The target is a two-domain glycosyltransferase from Gammaproteobacteria.

Target sequence, possibly a single domain: MSNRLSVVMIAKNAADLLPDCLGSVSWADEIIVLDSGSTDNTVELARGLGAQVYTHTDWRGYGIQRQRAQDYATGDWVFDDRYR

Starting antibody Fv, with each chain numbered sequentially: VH: QVQLTESGPGLVAPSQSLSITCTVSGFSLTSGNVHWVRQPPGKGLEWLVVIYSNGETYYNSALKSRLSISKDNSKSQVFLKMNSLQTDDTAMYYCARFHPLDYWGQGTTLTVSS VL: DIELTQSPATLSVTPGDSVSLSCRASQSILNLLHWYQQKSHESPRLLIKYASTLESGIPSRFSGSGSGTDFTLSINSVETEDFGMYFCQQNYNAKLTFGGGTKLEIK

The predicted pose of the binder on its target:
């Protein structure tokens, strides 16, 4: 069993930040972006950067959104990227 | 060391189907996204399709009705199928890993001819 | 689809010359533009990623610049091994596109 690292990030309307944020974690085995209902190019950009994107618009706070994002991770280790 | 190797039939008649395989080593298909790109003789590169590590797929819109992609993670193989082949599908077919496309296979030639 | 237009189509030079290759996008693609070299009978090779970041193992005579819609690949003092095709490629979304290529050939 290899040790796989998942990076998770929650995002909303973060198109300007994503190239730098996701470029800096390209070393991860898996990148998960939880979209909170973006209306800009966030989802499109995240996919272009190689991330798997899931959307949950039912906002119930940062903690719940981070848990939702982590629940998609399949790696042995999970890194919660708080943005950039 | 990351390697990708394409294998396919070489010569196919028009109207038939293409099936080509990309075998990868040095990374897991559960961790990497794999793309197919083709190049007709003497021409440029045309992106075809990607399969993500989680199985999601995105296709070149112009070819979507004729393409399908799948993979077998345990065999480290990615499969490209193209239906209704025509002579202008003659090309070198490459698979490549995204990071961005940092590793490419050597390519496999498909000739579509009667 | 996002179109990438490369110019010139062919560039004839003598070893030692410095050159610039252009890639223009049909819309802003931020810095999500990458450059590849393809020598005769070889697979493409990544040179520059994210407009300006040199890939590991690529000689420092290669450099990239630009953002938005206009991008440039520069080769300072061309060497004989540099002749071949150069392609730009964008990943603004999951559907990638390539430019038509610039052929760098010996004068």
């Amino acid at each position: 069993m290899s040790n796989r690292l998942s990076v998770v990030m929650i995002a909303k309307n973060a198109a300007d930040l994503l190239p730098d944020c996701l470029g800096s974690v390209s070393w991860a085995d898996e990148i998960i972006v939880l979209d909170s209902g973006s209306t800009d190019n966030t989802v499109e950009l995240a996919r272009g950067l190689g991330a798997q994107v899931y959307t949950h618009t039912d906002w119930r706070g940062y903690g719940i959104q981070r848990q939702r994002a982590q629940d998609y991770a399949t790696g042995d280790w999970v890194f919660d990227d708080r943005y950039r | 060391q990351v390697q990708l190797t394409e294998s396919g039939p070489g010569l196919v008649a028009p109207s038939q189907s293409l099936s080509i395989t990309c075998t990868v080593s040095g990374f897991s298909l559960t961790s990497g996204n794999v793309h197919w790109v083709r190049q007709p003789p003497g021409k440029g590169l045309e992106w075809l399709v990607v399969i993500y590590s989680n199985g999601e797929t995105y296709y070149n819109s112009a070819l979507k009705s004729r393409l399908s992609i799948s993979k077998d993670n345990s065999k480290s193989q990615v499969f490209l199928k193209m239906n209704s082949l025509q002579t202008d599908d003659t090309a070198m077919y490459y698979c490549a890993r995204f990071h961005p496309l940092d590793y490419w296979g050597q390519g496999t030639t498909l000739t579509v001819s009667s | 689809d996002i179109e990438l237009t490369q110019s010139p189509a062919t560039l004839s030079v003598t070893p030692g010359d410095s050159v610039s290759l252009s890639c223009r996008a049909s819309q802003s693609i931020l810095n999500l533009l990458h450059w590849y070299q393809q020598k005769s009978h070889e697979s493409p090779r990544l040179l520059i990623k994210y407009a300006s970041t040199l890939e590991s193992g690529i000689p420092s005579r290669f450099s990239g610049s630009g953002s938005g819609t206009d991008f440039t690949l520069s080769i300072n003092s061309v060497e004989t091994e540099d002749f071949g095709m150069y392609f730009c490629q964008q990943n603004y979304n999951a559907k990638l596109t390539f430019g038509g290529g610039t052929k760098l050939e010996i004068k």

Every structure and every effect on binding described here comes from computation rather than experiment.

## Step 1: light A94Q

Light A94Q comes out far behind the starting sequence in the prediction. The alanine, in CDR-L3, rests against target R47, whereas the glutamine variant cannot be placed on the target with confidence. A longer polar side chain may not fit where a methyl group does. The starting design remains the parent sequence, on which the next edit is made.

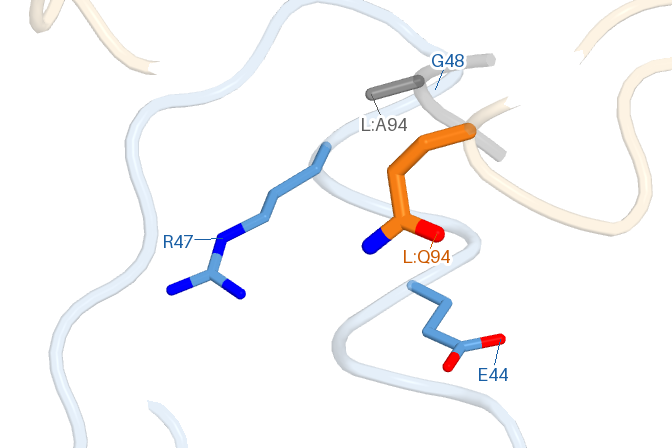
Light A94Q beside target E44, R47 and G48, with the old side chain gray, the new one orange and target residues blue. Here and below, any dashes link polar atoms that lie close in one sampled model; the text goes by what most predictions agree on, which may be fewer bonds.

## Step 2: light L30I

With light L30I, the prediction is about level with the parent sequence. Leucine and isoleucine at this CDR-L1 position both lie against target P19 and L45, suggesting that this hydrophobic patch accepts either branching pattern. The edit is not kept.

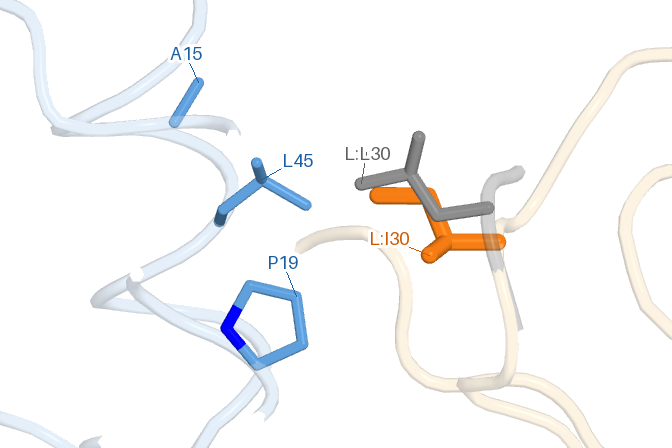
Light L30I with target A15, P19 and L45.

## Step 3: heavy T30S

Heavy T30S makes no appreciable difference to the prediction. In CDR-H1, the threonine uses its backbone to hydrogen-bond to target R4, while serine only grazes target R4 and T74. Neither that bond nor the threonine methyl group appears critical, and the parent sequence is unchanged.

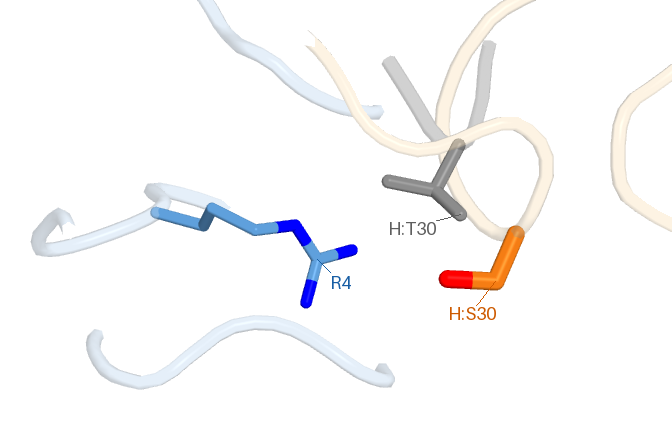
Heavy T30S near target R4.

## Step 4: heavy S31D/N33G

The pair heavy S31D/N33G falls far behind in the prediction and is discarded. In the parent CDR-H1, S31 hydrogen-bonds to target R4 and contacts target D29, while heavy N33 bonds to the backbone of target G50. The variant has no reliable pose. Aspartate could be repelled by target D29, and glycine removes a bonding amide, but the two effects cannot be separated.

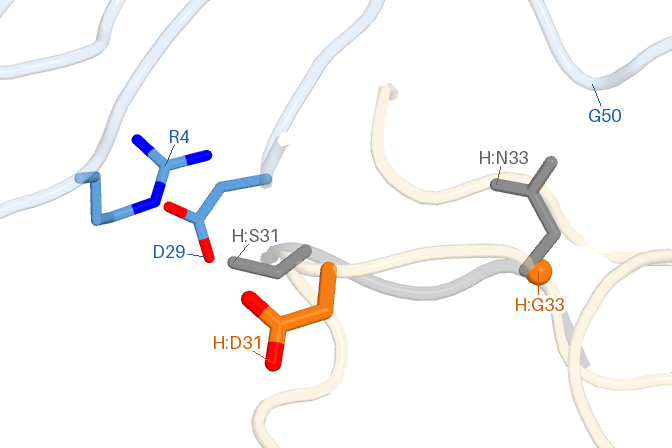
Heavy S31D/N33G laid onto the parent pose, with target R4, D29 and G50.

## Step 5: light N91G

Light N91G comes out roughly even in the prediction and is not retained. This CDR-L3 asparagine sits against target G48 and bonds to its backbone; glycine merely brushes target G48 and L49. Heavy N54 also loses its bond to target Q52, so both hydrogen bonds seem dispensable in this setting.

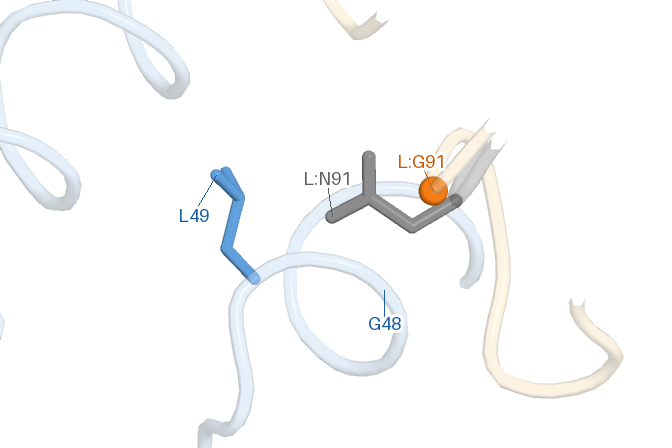
Light N91G beside target G48 and L49.

## Step 6: heavy E56A/light L30R

Together, heavy E56A/light L30R put the design far behind in the prediction. Beforehand, heavy E56 in CDR-H2 has only a marginal contact with target V53, and light L30 covers target P19 and L45. Afterwards, no dependable pose emerges. A charged arginine plausibly suits that hydrophobic patch less well than leucine or isoleucine, although removing the glutamate may also contribute. Both edits are dropped.

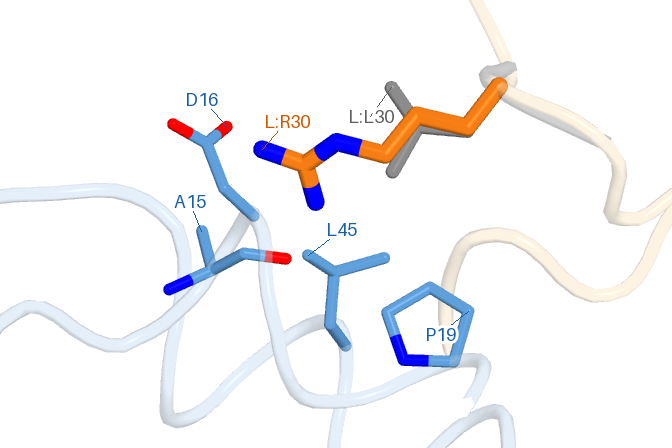
Light L30R superimposed on the parent pose, with target A15, D16, P19 and L45.

## Step 7: heavy Y58F

Heavy Y58F comes out ahead in the prediction. The CDR-H2 tyrosine both lies against target R47 and hydrogen-bonds to it. Phenylalanine keeps the packing without the bond, and heavy E56 now forms a salt bridge with the same arginine, while heavy N54 loses its bond to target Q52. Removing the hydroxyl may free the arginine to pair with the glutamate while the ring still supports it. This variant becomes the parent sequence.

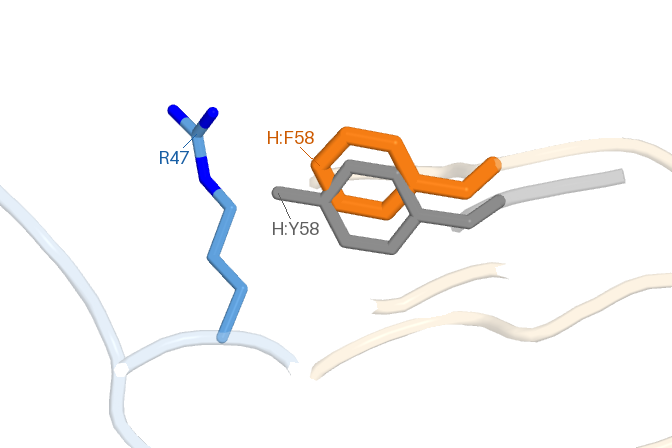
Heavy Y58F next to target R47.

## Step 8: heavy S28Y/D102A

The prediction places heavy S28Y/D102A ahead of the parent sequence. Heavy S28 in CDR-H1 has no persistent target contact, but tyrosine reaches target M1 and R4, whose long side chains offer surface for a ring. Heavy position 102, in CDR-H3, makes no lasting contact as either aspartate or alanine. The added packing is a possible explanation, though an indirect effect of the alanine cannot be excluded. Both edits join heavy Y58F in the parent sequence.

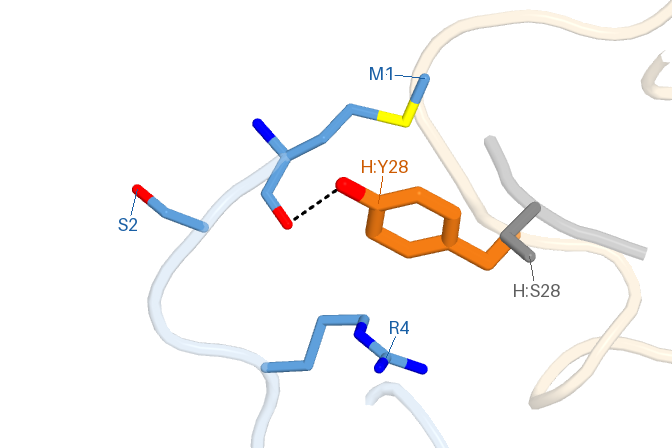
Heavy S28Y with target M1, S2 and R4.

## Step 9: heavy F27W/light Y92D

Heavy F27W/light Y92D comes out behind in the prediction and is set aside. Light Y92 in CDR-L3 bonds to target N41 and lies across target E44 and L45. Aspartate scarcely reaches them, and light N93 loses its bond to target E44. In CDR-H1, tryptophan gives up the faint contact of heavy F27 with target M1. Lost ring packing and an acid near target E44 are plausible causes, but this step isolates neither edit.

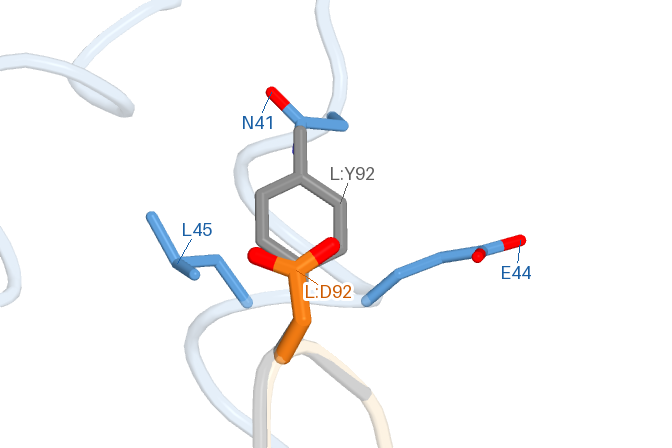
Light Y92D with target N41, E44 and L45.

## Step 10: heavy Y28S/N54G

Combining heavy Y28S/N54G leaves the prediction about level. The restored serine contacts target R4 but not M1. In CDR-H2, heavy N54 rests on target Q52 and Y54 and bonds to the latter; glycine instead bonds to target Q52 through its backbone. Heavy Y52 also loses contact with target G50, and heavy S53 its bond to target Q52. Either the replaced side chains matter little or the changes offset each other. Neither edit is kept.

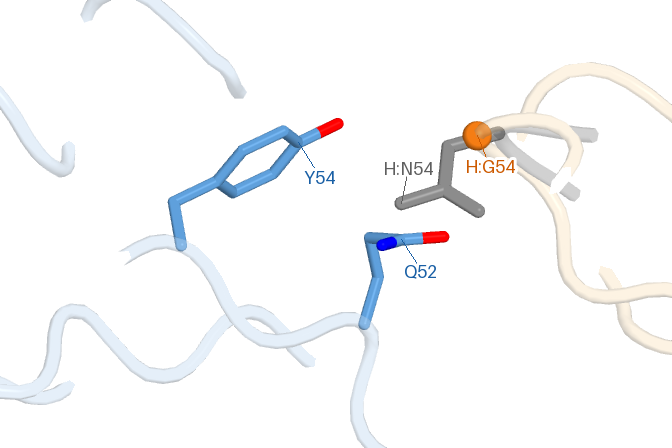
Heavy N54G beside target Q52 and Y54.

## Step 11: heavy N33D

Heavy N33D lands far behind in the prediction. The asparagine bonds to target Q52 and the backbone of target G50, whereas aspartate holds no stable contact. The pose shifts: heavy Y28 leaves target R4, heavy Y52 loses its bond to target R47 and its contact with target G50, and light A94 meets target E44. Aspartate is similar in size but charged and unable to donate a hydrogen bond, which suggests that the neutral amide matters. Asparagine stays.

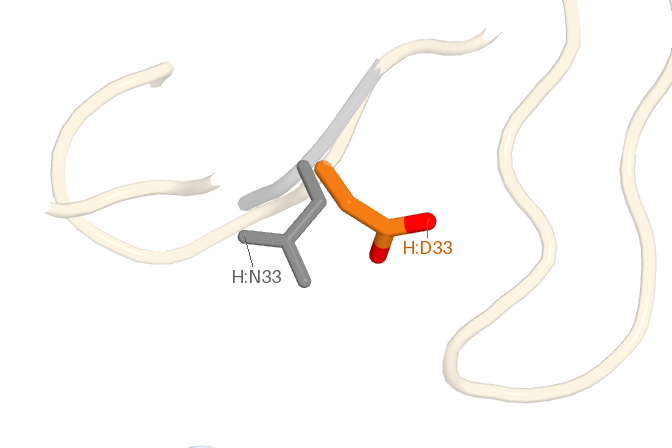
Heavy N33D, with the parent binder laid onto the new pose and no target residue near enough to draw.

## Step 12: heavy F58Q

With heavy F58Q, the design comes out far behind in the prediction. Glutamine fails to maintain the ring's contact with target R47. The losses extend to the other chain, where light L30 leaves target L45 and light Y92 loses its bond to target N41 and its packing against target E44. The ring, which is retained, may therefore help seat both chains along this helix.

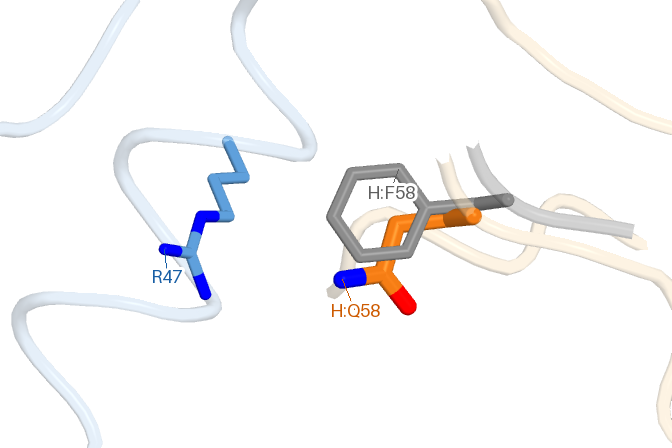
Heavy F58Q near target R47.

## Step 13: heavy Y52S

Heavy Y52S ends up far behind the parent sequence in the prediction and is rejected. This CDR-H2 tyrosine spans target R47, G50 and A51 and bonds to the arginine's backbone; serine makes no sustained contact. Heavy N33 and N54 lose their bonds to target G50 and Y54, respectively, and light Y50 leaves target G23. New contacts, from heavy S53 to target Q52 and from heavy H99 to the backbone of target L49, apparently cannot replace the tyrosine's broad surface and reach.

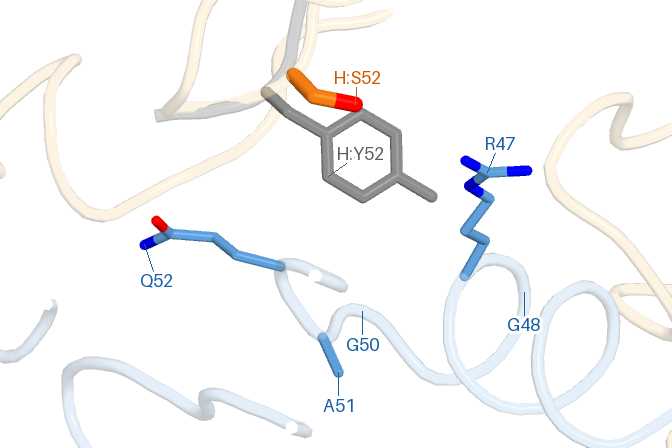
Heavy Y52S with target R47, G48, G50, A51 and Q52.

## Step 14: heavy F58I

In the prediction, heavy F58I comes out behind and is not adopted. Isoleucine only skims target R47. Heavy Y52, light L30 and light Y92 lose packing against target G50, L45 and E44, respectively, although light A94 gains contact with target R47 and heavy H99 bonds to the backbone of target L49. The setback is smaller than with glutamine, suggesting that hydrophobicity helps but a flat ring better matches the arginine.

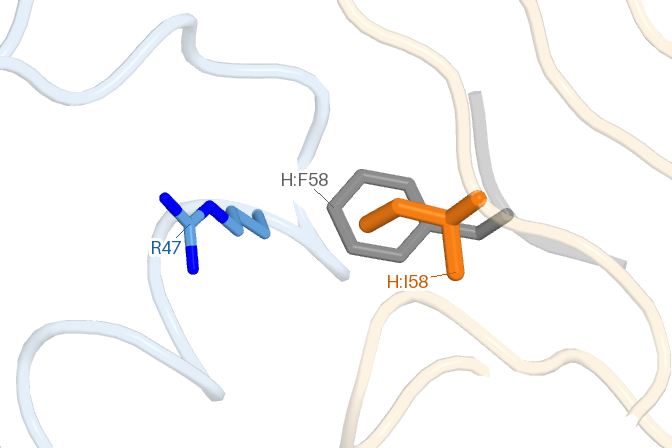
Heavy F58I beside target R47.

## Step 15: heavy Y28R

Heavy Y28R comes out about even in the prediction. Tyrosine contacts target M1 and R4; arginine keeps only the latter contact and brings two positive charges together. The contacts do not explain why this is tolerated, but the result fits a permissive position, as does the earlier return to serine. Tyrosine remains.

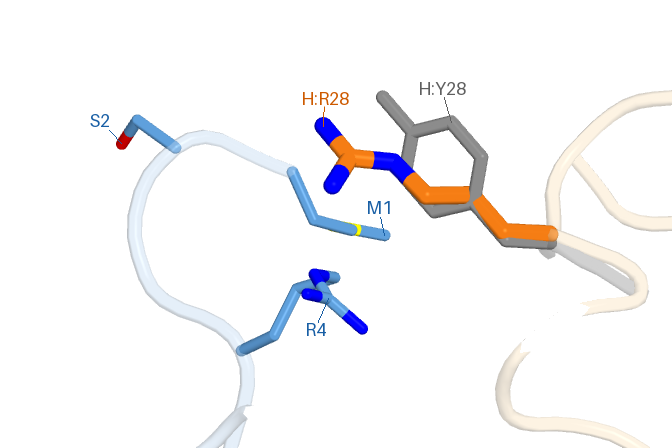
Heavy Y28R with target M1, S2 and R4.

## Step 16: heavy F27W

On its own, heavy F27W leaves the prediction essentially unchanged and is not carried forward. Its slight contact with target M1 disappears, as does that of light Y50 with target G23. Since tryptophan alone is tolerated, light Y92D is the likely source of the loss in step 9.

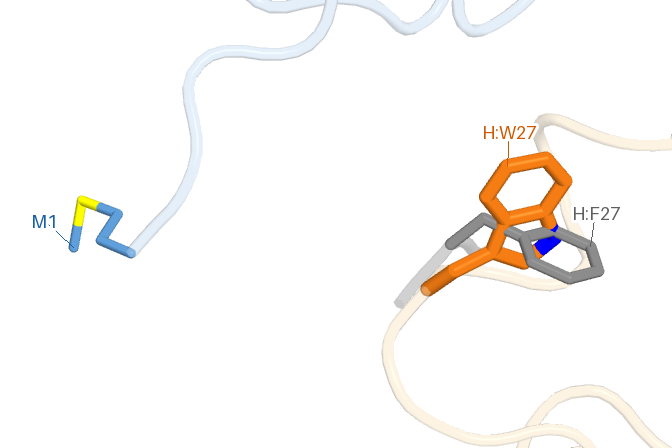
Heavy F27W near target M1.

## Step 17: heavy S53D

Heavy S53D sends the design far behind in the prediction and is discarded. The CDR-H2 serine hydrogen-bonds to target Q52, while the aspartate variant has no trustworthy placement. That bond is lost without evident cost in step 10, so added bulk or charge, perhaps near target E30, is the likelier problem.

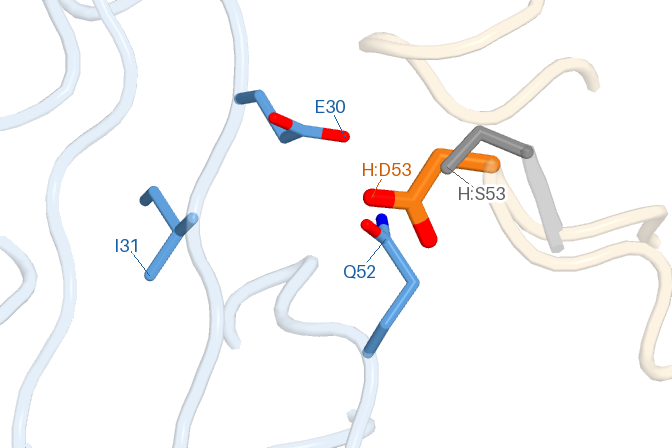
Heavy S53D overlaid on the parent pose, with target E30, I31 and Q52.

## The resulting design

The best design carries heavy S28Y/Y58F/D102A and comes out far ahead of the start in the prediction, with an interface modelled at moderate confidence.

Final sequence: VH: QVQLTESGPGLVAPSQSLSITCTVSGFYLTSGNVHWVRQPPGKGLEWLVVIYSNGETFYNSALKSRLSISKDNSKSQVFLKMNSLQTDDTAMYYCARFHPLAYWGQGTTLTVSS VL: DIELTQSPATLSVTPGDSVSLSCRASQSILNLLHWYQQKSHESPRLLIKYASTLESGIPSRFSGSGSGTDFTLSINSVETEDFGMYFCQQNYNAKLTFGGGTKLEIK

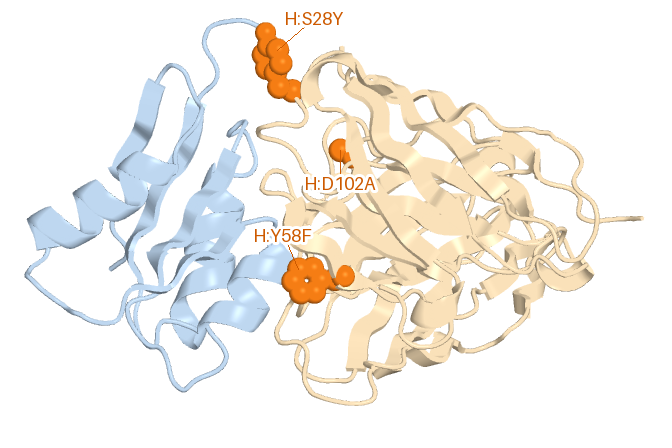
The whole final complex, with the target pale blue, the binder pale orange and side chains that differ from the start as orange spheres.

The predictions favor a binder centred on the target stretch from R47 to Q52. Tyrosine at heavy 52 supplies broad packing and a bond to the target backbone. Phenylalanine is the best residue tried at heavy 58, lying against target R47 while heavy E56 pairs with its charge. Beside them, neutral hydrogen-bonding side chains are preferred: asparagine at heavy 33 and serine at heavy 53.

On the light chain, the predictions favor tyrosine at 92 against target N41, E44 and L45, an aliphatic residue at light 30, and the small alanine over glutamine at light 94. Heavy 27, 28 and 30 and light 91 tolerate the substitutions tried, and the separate contributions of heavy Y28 and A102 remain unresolved. The changes to avoid are loss of the ring at heavy 52 or 58, aspartate at heavy 33 or 53 and probably at light 92, and possibly arginine at light 30.